# Changing a minibinder against UPF0235 protein H0W35_04040, residue by residue

The surface this binder covers is made of strands rich in arginine and lysine, bordered by loops that offer proline rings and exposed backbone. It belongs to the target, UPF0235 protein H0W35_04040 from an Actinomycetes bacterium. The binder is a 63-residue minibinder with three helices.

Target sequence: MEGPSTRLRLRVSPGAPRSEIVGSHGEAWKVRVAAAPESGKANRAVADLLAATFEIPRARITIVNGKTSRDKTVVVEGLTSEVAGERLSVPAGAR

Starting binder sequence: MTKEELKELLYRIADDYYDLAFGENGNYSAEDYYYYKTYMFMFFVLMGGKPENFYDYLEALDQ

The two are predicted to dock like this:
């Protein structure tokens, strides 16, 4: 059985004081992550931030492009593009 | 202003200058990149970073 999936383009700023969804950035979503700039830590922090935002297990989140770039592409399993967009558009303080 | 609020402000200013330096028109702004580095330096030191380690830290962020 094939479940829903969605593909997200992200602009990721590493080394932030806290992880957060900033908002839209062109055709991508701007996020900041509170991870040291060491290899792999920013990518894990992105997955953790999205997992918390979407309320899904981190295992559903795969960075498929841009692992060493601020411009990343992520596939999220178990979520439609509509729901992903709704969750990313909600300011943290509004919830 | 608390120390944590200052860290957040400095990072946000730096991050905004990074986006300006690498703008959507494909233009690189060395001036905006210079401001990015300046504010990141302040942020890095405020986090407890030692000045002599800054460029290694910055290189890791910008890879």
């Amino acid at each position: 059985m094939e479940g829903p999936s969605t593909r997200l383009r992200l602009r990721v700023s590493p080394g932030a004081p806290r992880s957060e969804i900033v908002g839209s950035h062109g055709e991508a979503w701007k996020v900041r992550v509170a991870a040291a700039p060491e290899s792999g830590k920013a990518n894990r922090a992105v997955a953790d931030l999205l997992a918390a935002t979407f309320e899904i297990p981190r295992a559903r989140i795969t960075i498929v492009n841009g692992k060493t770039s601020r411009d990343k592409t992520v596939v999220v399993e178990g979520l439609t593009s509509e729901v992903a967009g709704e969750r990313l558009s909600v300011p943290a303080g509004a919830r | 202003m608390t120390k944590e609020e200052l860290k957040e402000l400095l990072y946000r200013i730096a991050d905004d200058y990074y986006d300006l330096a690498f703008g959507e028109n494909g233009n690189y702004s060395a001036e905006d990149y210079y401001y990015y580095k300046t504010y990141m330096f302040m942020f890095f030191v405020l986090m407890g970073g030692k000045p002599e380690n800054f460029y290694d830290y910055l290189e890791a962020l910008d890879q």

All structures and effects on binding described here are a prediction model's presumably reasonable guesses, not measurements.

At the start, the binder's first helix lies against the target's stretch from Arg11 to Arg18 and reaches its His25, Lys30, Arg32 and Arg70. The second helix meets target Pro17 and Arg70, and the third meets target Pro14, Pro37 and Arg70. Each design makes one change to the running best, initially the starting binder, and is ranked against it.

## Phe43 to Leu

Can leucine stand in for Phe43 in the binder's second helix? The design ranks far lower, and Phe43 stays. The phenylalanine rests against target Pro17, whereas the leucine version cannot be placed on the target with confidence. Aromatic faces often pair well with proline rings, so a shorter, branched side chain may fit poorly even though it is also hydrophobic.

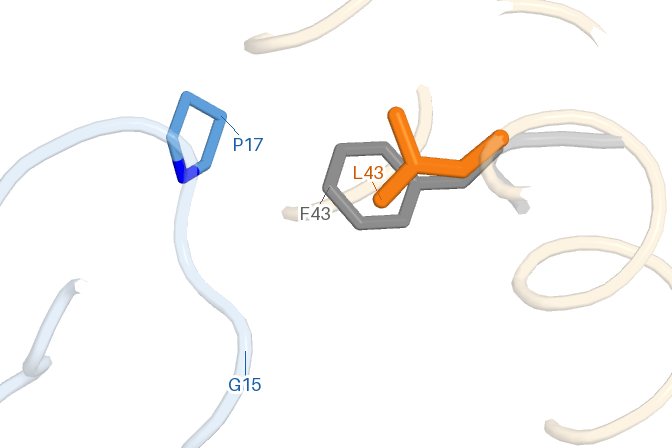
Binder Phe43 to Leu, with the old side chain in gray, the new one in orange, and target Gly15 and Pro17 in blue. The close-ups each come from a single predicted structure, whose polar contacts are dashed; the text follows the consensus of the predictions, so the two can differ.

## Tyr11 to Asp

What happens when Tyr11, in the binder's first helix, becomes aspartate? This ranks far lower and is dropped. Tyr11 hydrogen-bonds to the backbone of target Ser13 and Pro14 while nestling against Gly15, Ala16, Pro17 and Arg32. With aspartate, no reliable complex emerges. An acid might seem suited to such a basic target, but it probably lacks the reach and breadth to replace the tyrosine.

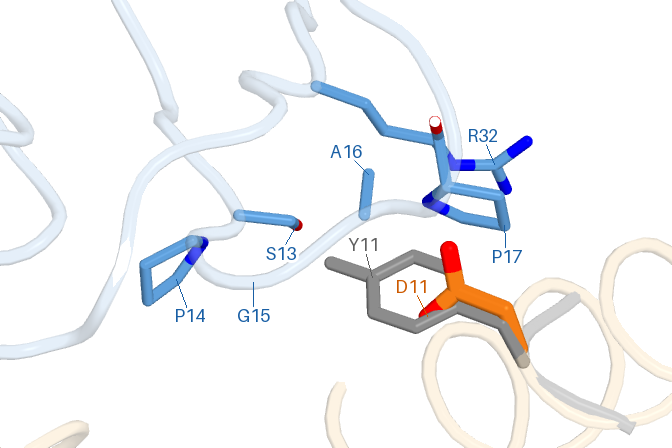
Binder Tyr11 to Asp, laid onto the earlier design's pose, with target Ser13 through Pro17 and Arg32.

## Phe43 to Trp

How does tryptophan fare in place of binder Phe43? It ranks far lower, leaving the starting binder as the running best. Where phenylalanine has a defined seat on target Pro17, the tryptophan design has no dependable position. Being aromatic is evidently not enough, and the fused rings may be too bulky beside this target loop.

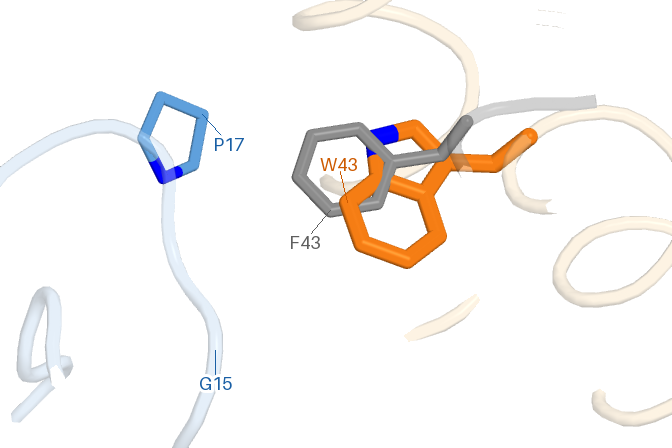
Binder Phe43 to Trp, beside target Gly15 and Pro17.

## Glu24 to Leu

What comes of changing Glu24, in the loop after the binder's first helix, to leucine? The design ranks higher and becomes the running best. Glutamate has no lasting partner on the target, while leucine leans on target His25, plausibly extending the interface by covering the ring with nonpolar surface. The gain comes even though binder Arg12 now sits near the like charges of target Arg18 and Arg32.

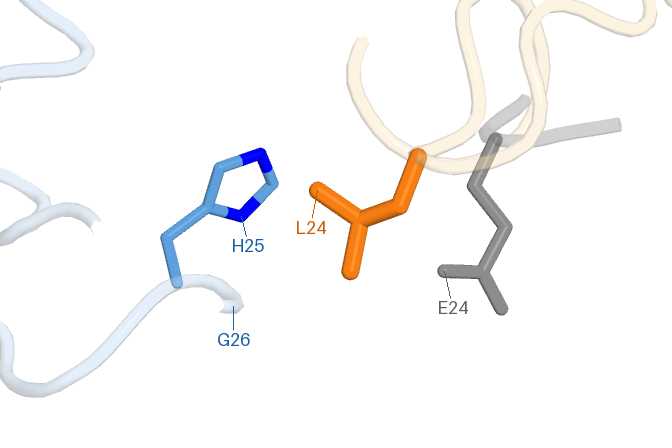
Binder Glu24 to Leu, with target His25 and Gly26.

## Asp15 to Tyr

With Leu24 in place, how does tyrosine do at Asp15 of the binder's first helix? The result ranks far lower, so aspartate remains. Asp15 hydrogen-bonds to target Ser13, forms salt bridges with Lys30 and Arg32, and lies against Arg32 as well. The tyrosine design's placement is uncertain. A large neutral ring cannot make those salt bridges and may also crowd the site.

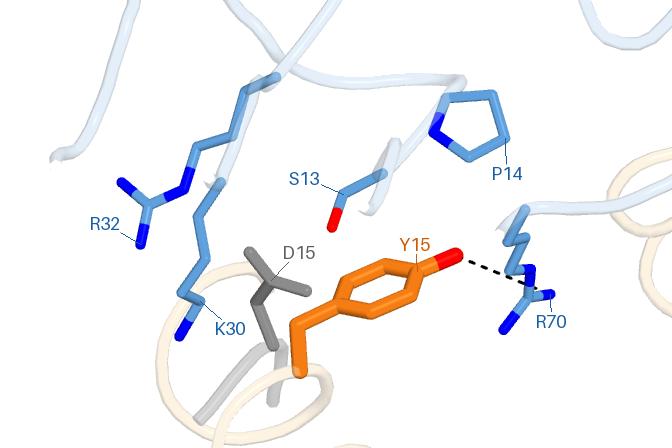
Binder Asp15 to Tyr, among target Ser13, Pro14, Lys30, Arg32 and Arg70.

## Tyr11 to Lys

Could lysine serve at binder Tyr11? This design ranks far lower and is set aside. Tyrosine's fit along target Ser13 through Pro17 gives way to a complex that cannot be trusted. Lysine has length, but it brings positive charge toward target Arg32. Since aspartate also fails here, the simpler inference is that losing the ring and its hydroxyl matters more than the sign of the charge.

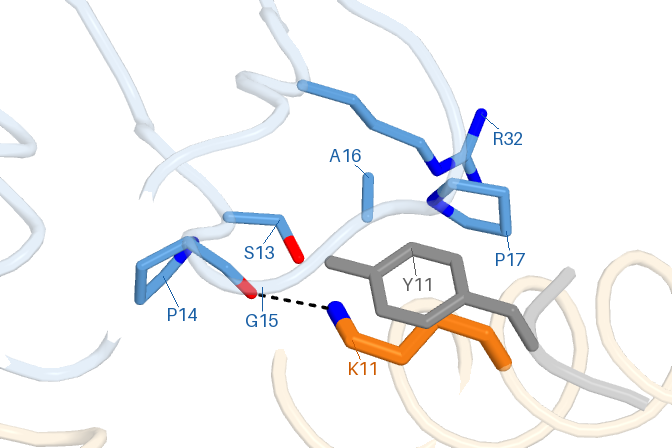
Binder Tyr11 to Lys, with target Ser13 through Pro17 and Arg32.

## Phe43 to Tyr

What if binder Phe43 becomes tyrosine? The design ranks higher, and Tyr43 joins Leu24 in the running best. The ring still sits on target Pro17, and the residue now hydrogen-bonds to the backbone of Gly15. Unlike leucine or tryptophan, tyrosine preserves phenylalanine's shape while adding a hydroxyl, which likely explains the difference. Binder Arg12 is also no longer close to target Arg18 and Arg32, and that may contribute.

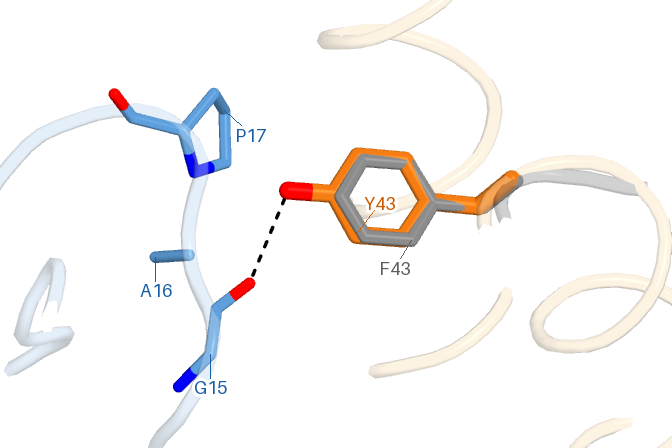
Binder Phe43 to Tyr, beside target Gly15, Ala16 and Pro17.

## Arg12 to Glu

Does reversing a charge in the binder's first helix, Arg12 to Glu, make a difference? The ranking is about the same, and Arg12 is retained. Either side chain only grazes target Arg32. Opposite charges attract, but this position seems too peripheral for an acid to profit.

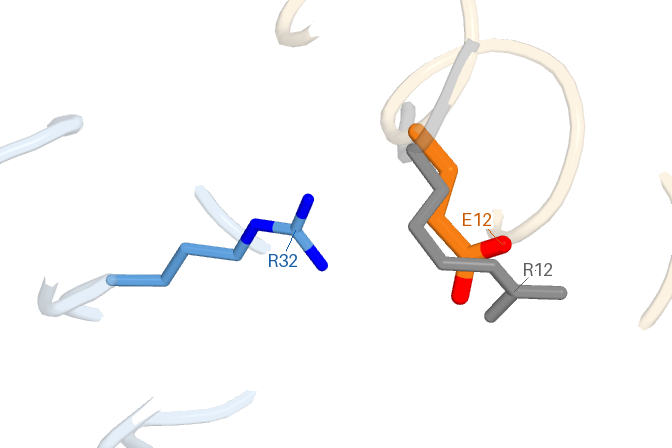
Binder Arg12 to Glu, near target Arg32.

## Tyr18 to Gly

What follows when Tyr18, in the binder's first helix, becomes glycine? The design ranks lower and is not kept. Tyrosine lies against target Arg70, while glycine instead makes a backbone hydrogen bond with target Arg11. Binder Phe22 takes up contact with Arg70, and binder Leu24 loses a contact it has with target Gly26 in the running best. The new contacts apparently do not repay the missing ring, and glycine's flexibility may also loosen the helix.

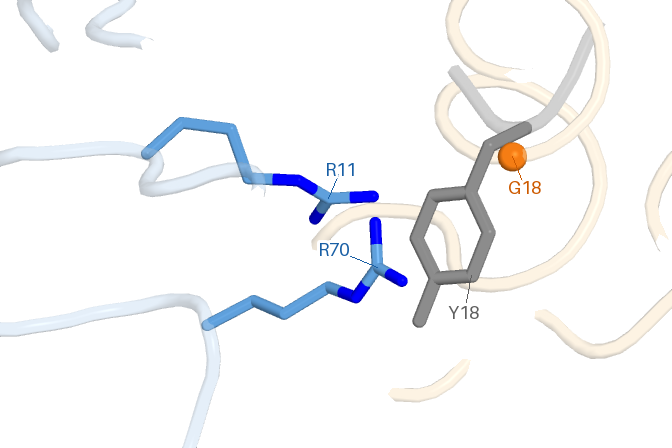
Binder Tyr18 to Gly, with target Arg11 and Arg70.

## Met47 to Lys

How does lysine compare with Met47 in the binder's second helix? The two designs rank about level, so methionine stays. Met47 has no consistent contact with the target, and lysine merely brushes target Gly15. The added positive charge is probably tolerated because it sits at the fringe of the interface.

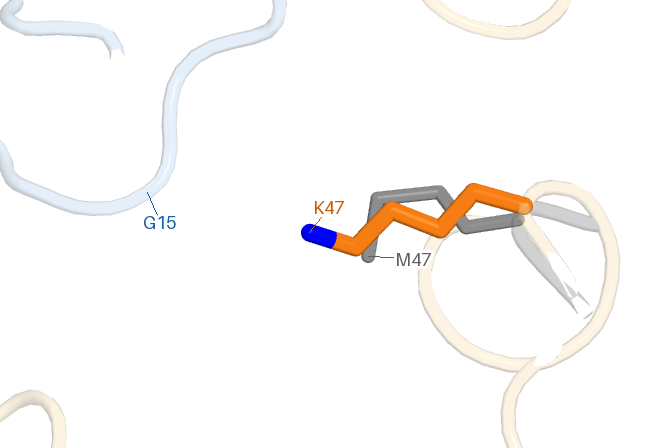
Binder Met47 to Lys, near target Gly15.

## Leu61 to Tyr

What does tyrosine do in place of Leu61 in the binder's third helix? It ranks lower, and leucine is kept. Leu61 fits against target Pro14 and Pro37. Tyrosine keeps these partners and adds Gly15, but binder Asp62 loses its salt bridge with target Arg70, and binder Leu24 leaves target Gly26. The larger ring may nudge the binder out of position, so that a local gain carries a cost elsewhere.

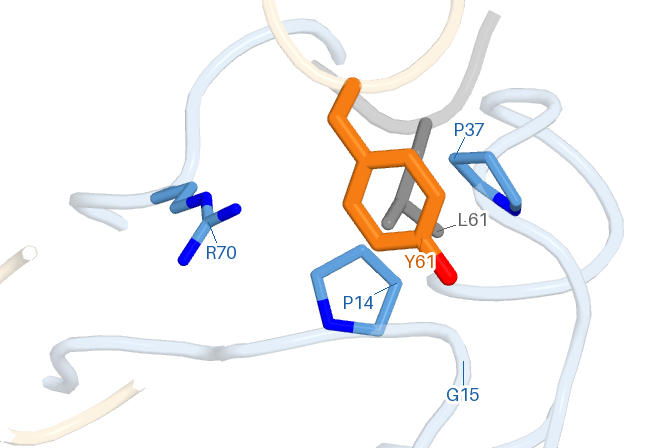
Binder Leu61 to Tyr, with target Pro14, Gly15, Pro37 and Arg70.

## Tyr57 to Trp

How does the binder's third helix take the change of Tyr57 to Trp? The rank hardly moves, and Tyr57 remains. Tyrosine rests on target Pro37, which tryptophan only skims. Close packing from this position may be dispensable, perhaps because binder Ala60 and Leu61 also cover that proline.

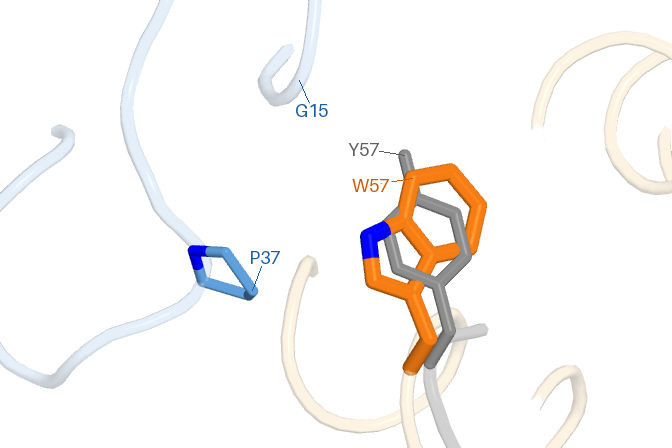
Binder Tyr57 to Trp, with target Gly15 and Pro37.

## Asp15 to Asn

Can asparagine take over from binder Asp15? The design ranks far lower and is discarded. Aspartate ties into target Ser13, Lys30 and Arg32, but the asparagine version finds no convincing arrangement on the target. Asparagine is nearly the same size and can still hydrogen-bond, so it is a cleaner test than tyrosine. Together, these results point to the negative charge as the feature this position needs.

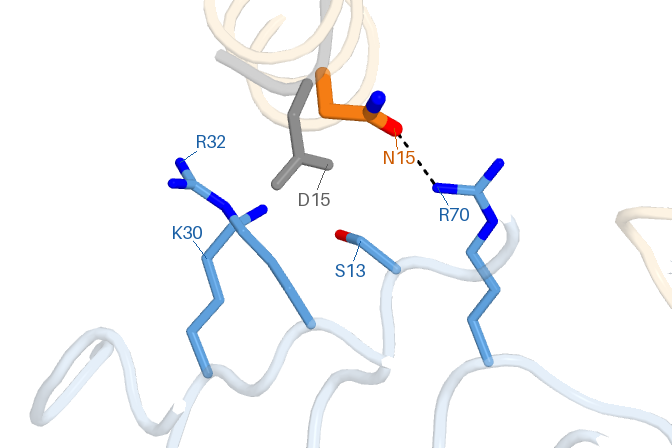
Binder Asp15 to Asn, among target Ser13, Lys30, Arg32 and Arg70.

## Glu8 to Pro

What is the effect of proline at Glu8 in the binder's first helix? This ranks about even with the running best, which keeps Glu8. Glutamate lies against target Pro17 and forms a salt bridge with Arg18, whereas proline makes only glancing contact with Pro17. Proline also tends to strain helices, so the contacts do not explain the tie. Perhaps this salt bridge is exposed to water and worth little.

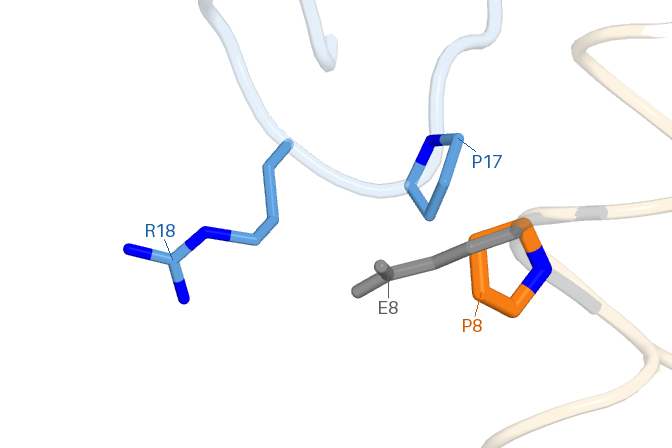
Binder Glu8 to Pro, with target Pro17 and Arg18.

## Gly23 to Pro

And how does proline fare at Gly23, in the binder loop beside Leu24? It ranks higher, and Pro23 enters the running best. Glycine makes no stable contact, and proline only just reaches target Arg11, while binder Leu24 gives up its contact with target Gly26. These contacts do not account for the gain. One possibility is that proline stiffens the loop in a shape that suits the target.

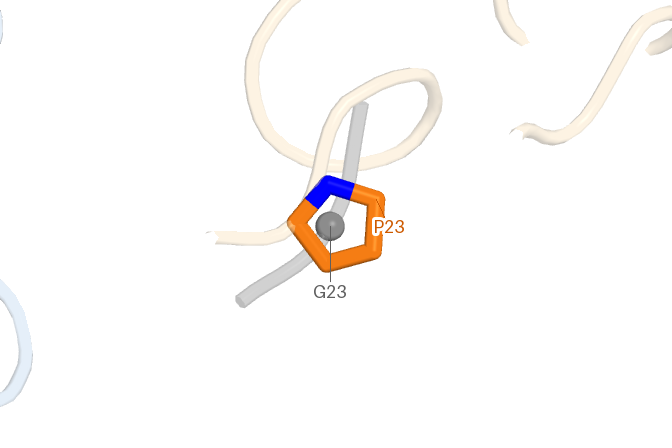
Binder Gly23 to Pro, with no target residue close enough to be drawn.

## Tyr43 to Met

Where does methionine rank as a replacement for binder Tyr43? It ranks lower, so tyrosine stays. The hydrogen bond to the backbone of target Gly15 and the packing against Pro17 both disappear, leaving a faint touch on Gly15, although binder Lys7 now meets Pro17. As with leucine and tryptophan, hydrophobic bulk seems a poor substitute for a single flat ring.

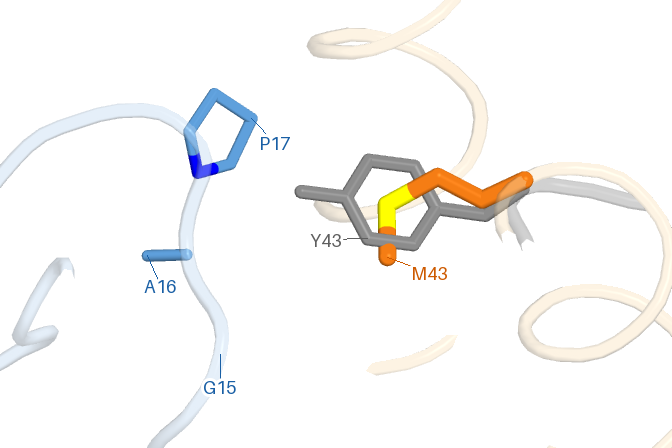
Binder Tyr43 to Met, beside target Gly15, Ala16 and Pro17.

## What the predictions favor

The best design overall carries Gly23 to Pro, Glu24 to Leu and Phe43 to Tyr. It ranks far higher than the starting binder, and its interface is predicted with confidence.

Final binder sequence: MTKEELKELLYRIADDYYDLAFPLNGNYSAEDYYYYKTYMFMYFVLMGGKPENFYDYLEALDQ

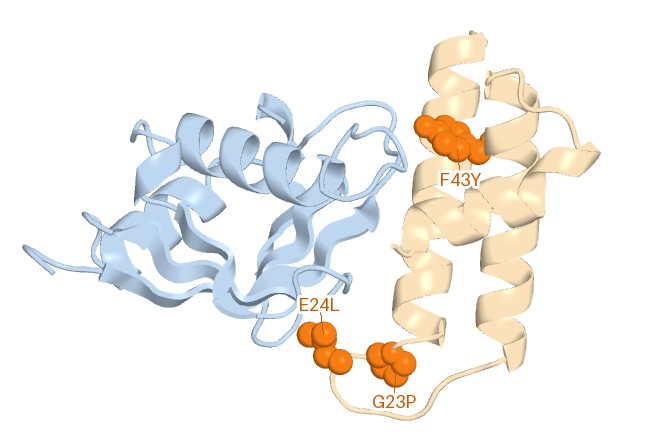
The whole final complex, with the target in pale blue, the binder in pale orange, and the side chains that differ from the start as orange spheres.

Predicted binding depends most clearly on binder positions 11, 15 and 43. The predictions favor tyrosine at 11 and 43, where a ring can lie against target Pro17 and a hydroxyl can reach the nearby backbone. At 15 they favor a small acid facing target Lys30 and Arg32.

Around this core, they favor binder Tyr18 against target Arg70, a compact Leu61 against target Pro14 and Pro37, and a binder loop with a rigid Pro23 and a nonpolar Leu24, the latter on target His25. Binder Asp19 forms salt bridges with target Arg11 and Lys30, and binder Tyr36 and Asp62 engage target Arg70, but no design tests these positions directly. The changes tried at binder positions 8, 12, 47 and 57 make little difference.

The predictions argue against a charged residue at binder position 11, a neutral one at 15, glycine at 18, an aliphatic or oversized side chain at 43, and a bulky ring at 61. Basic as this target is, they reward negative charge only where it is well placed, alongside rings shaped to fit its proline-bearing loop.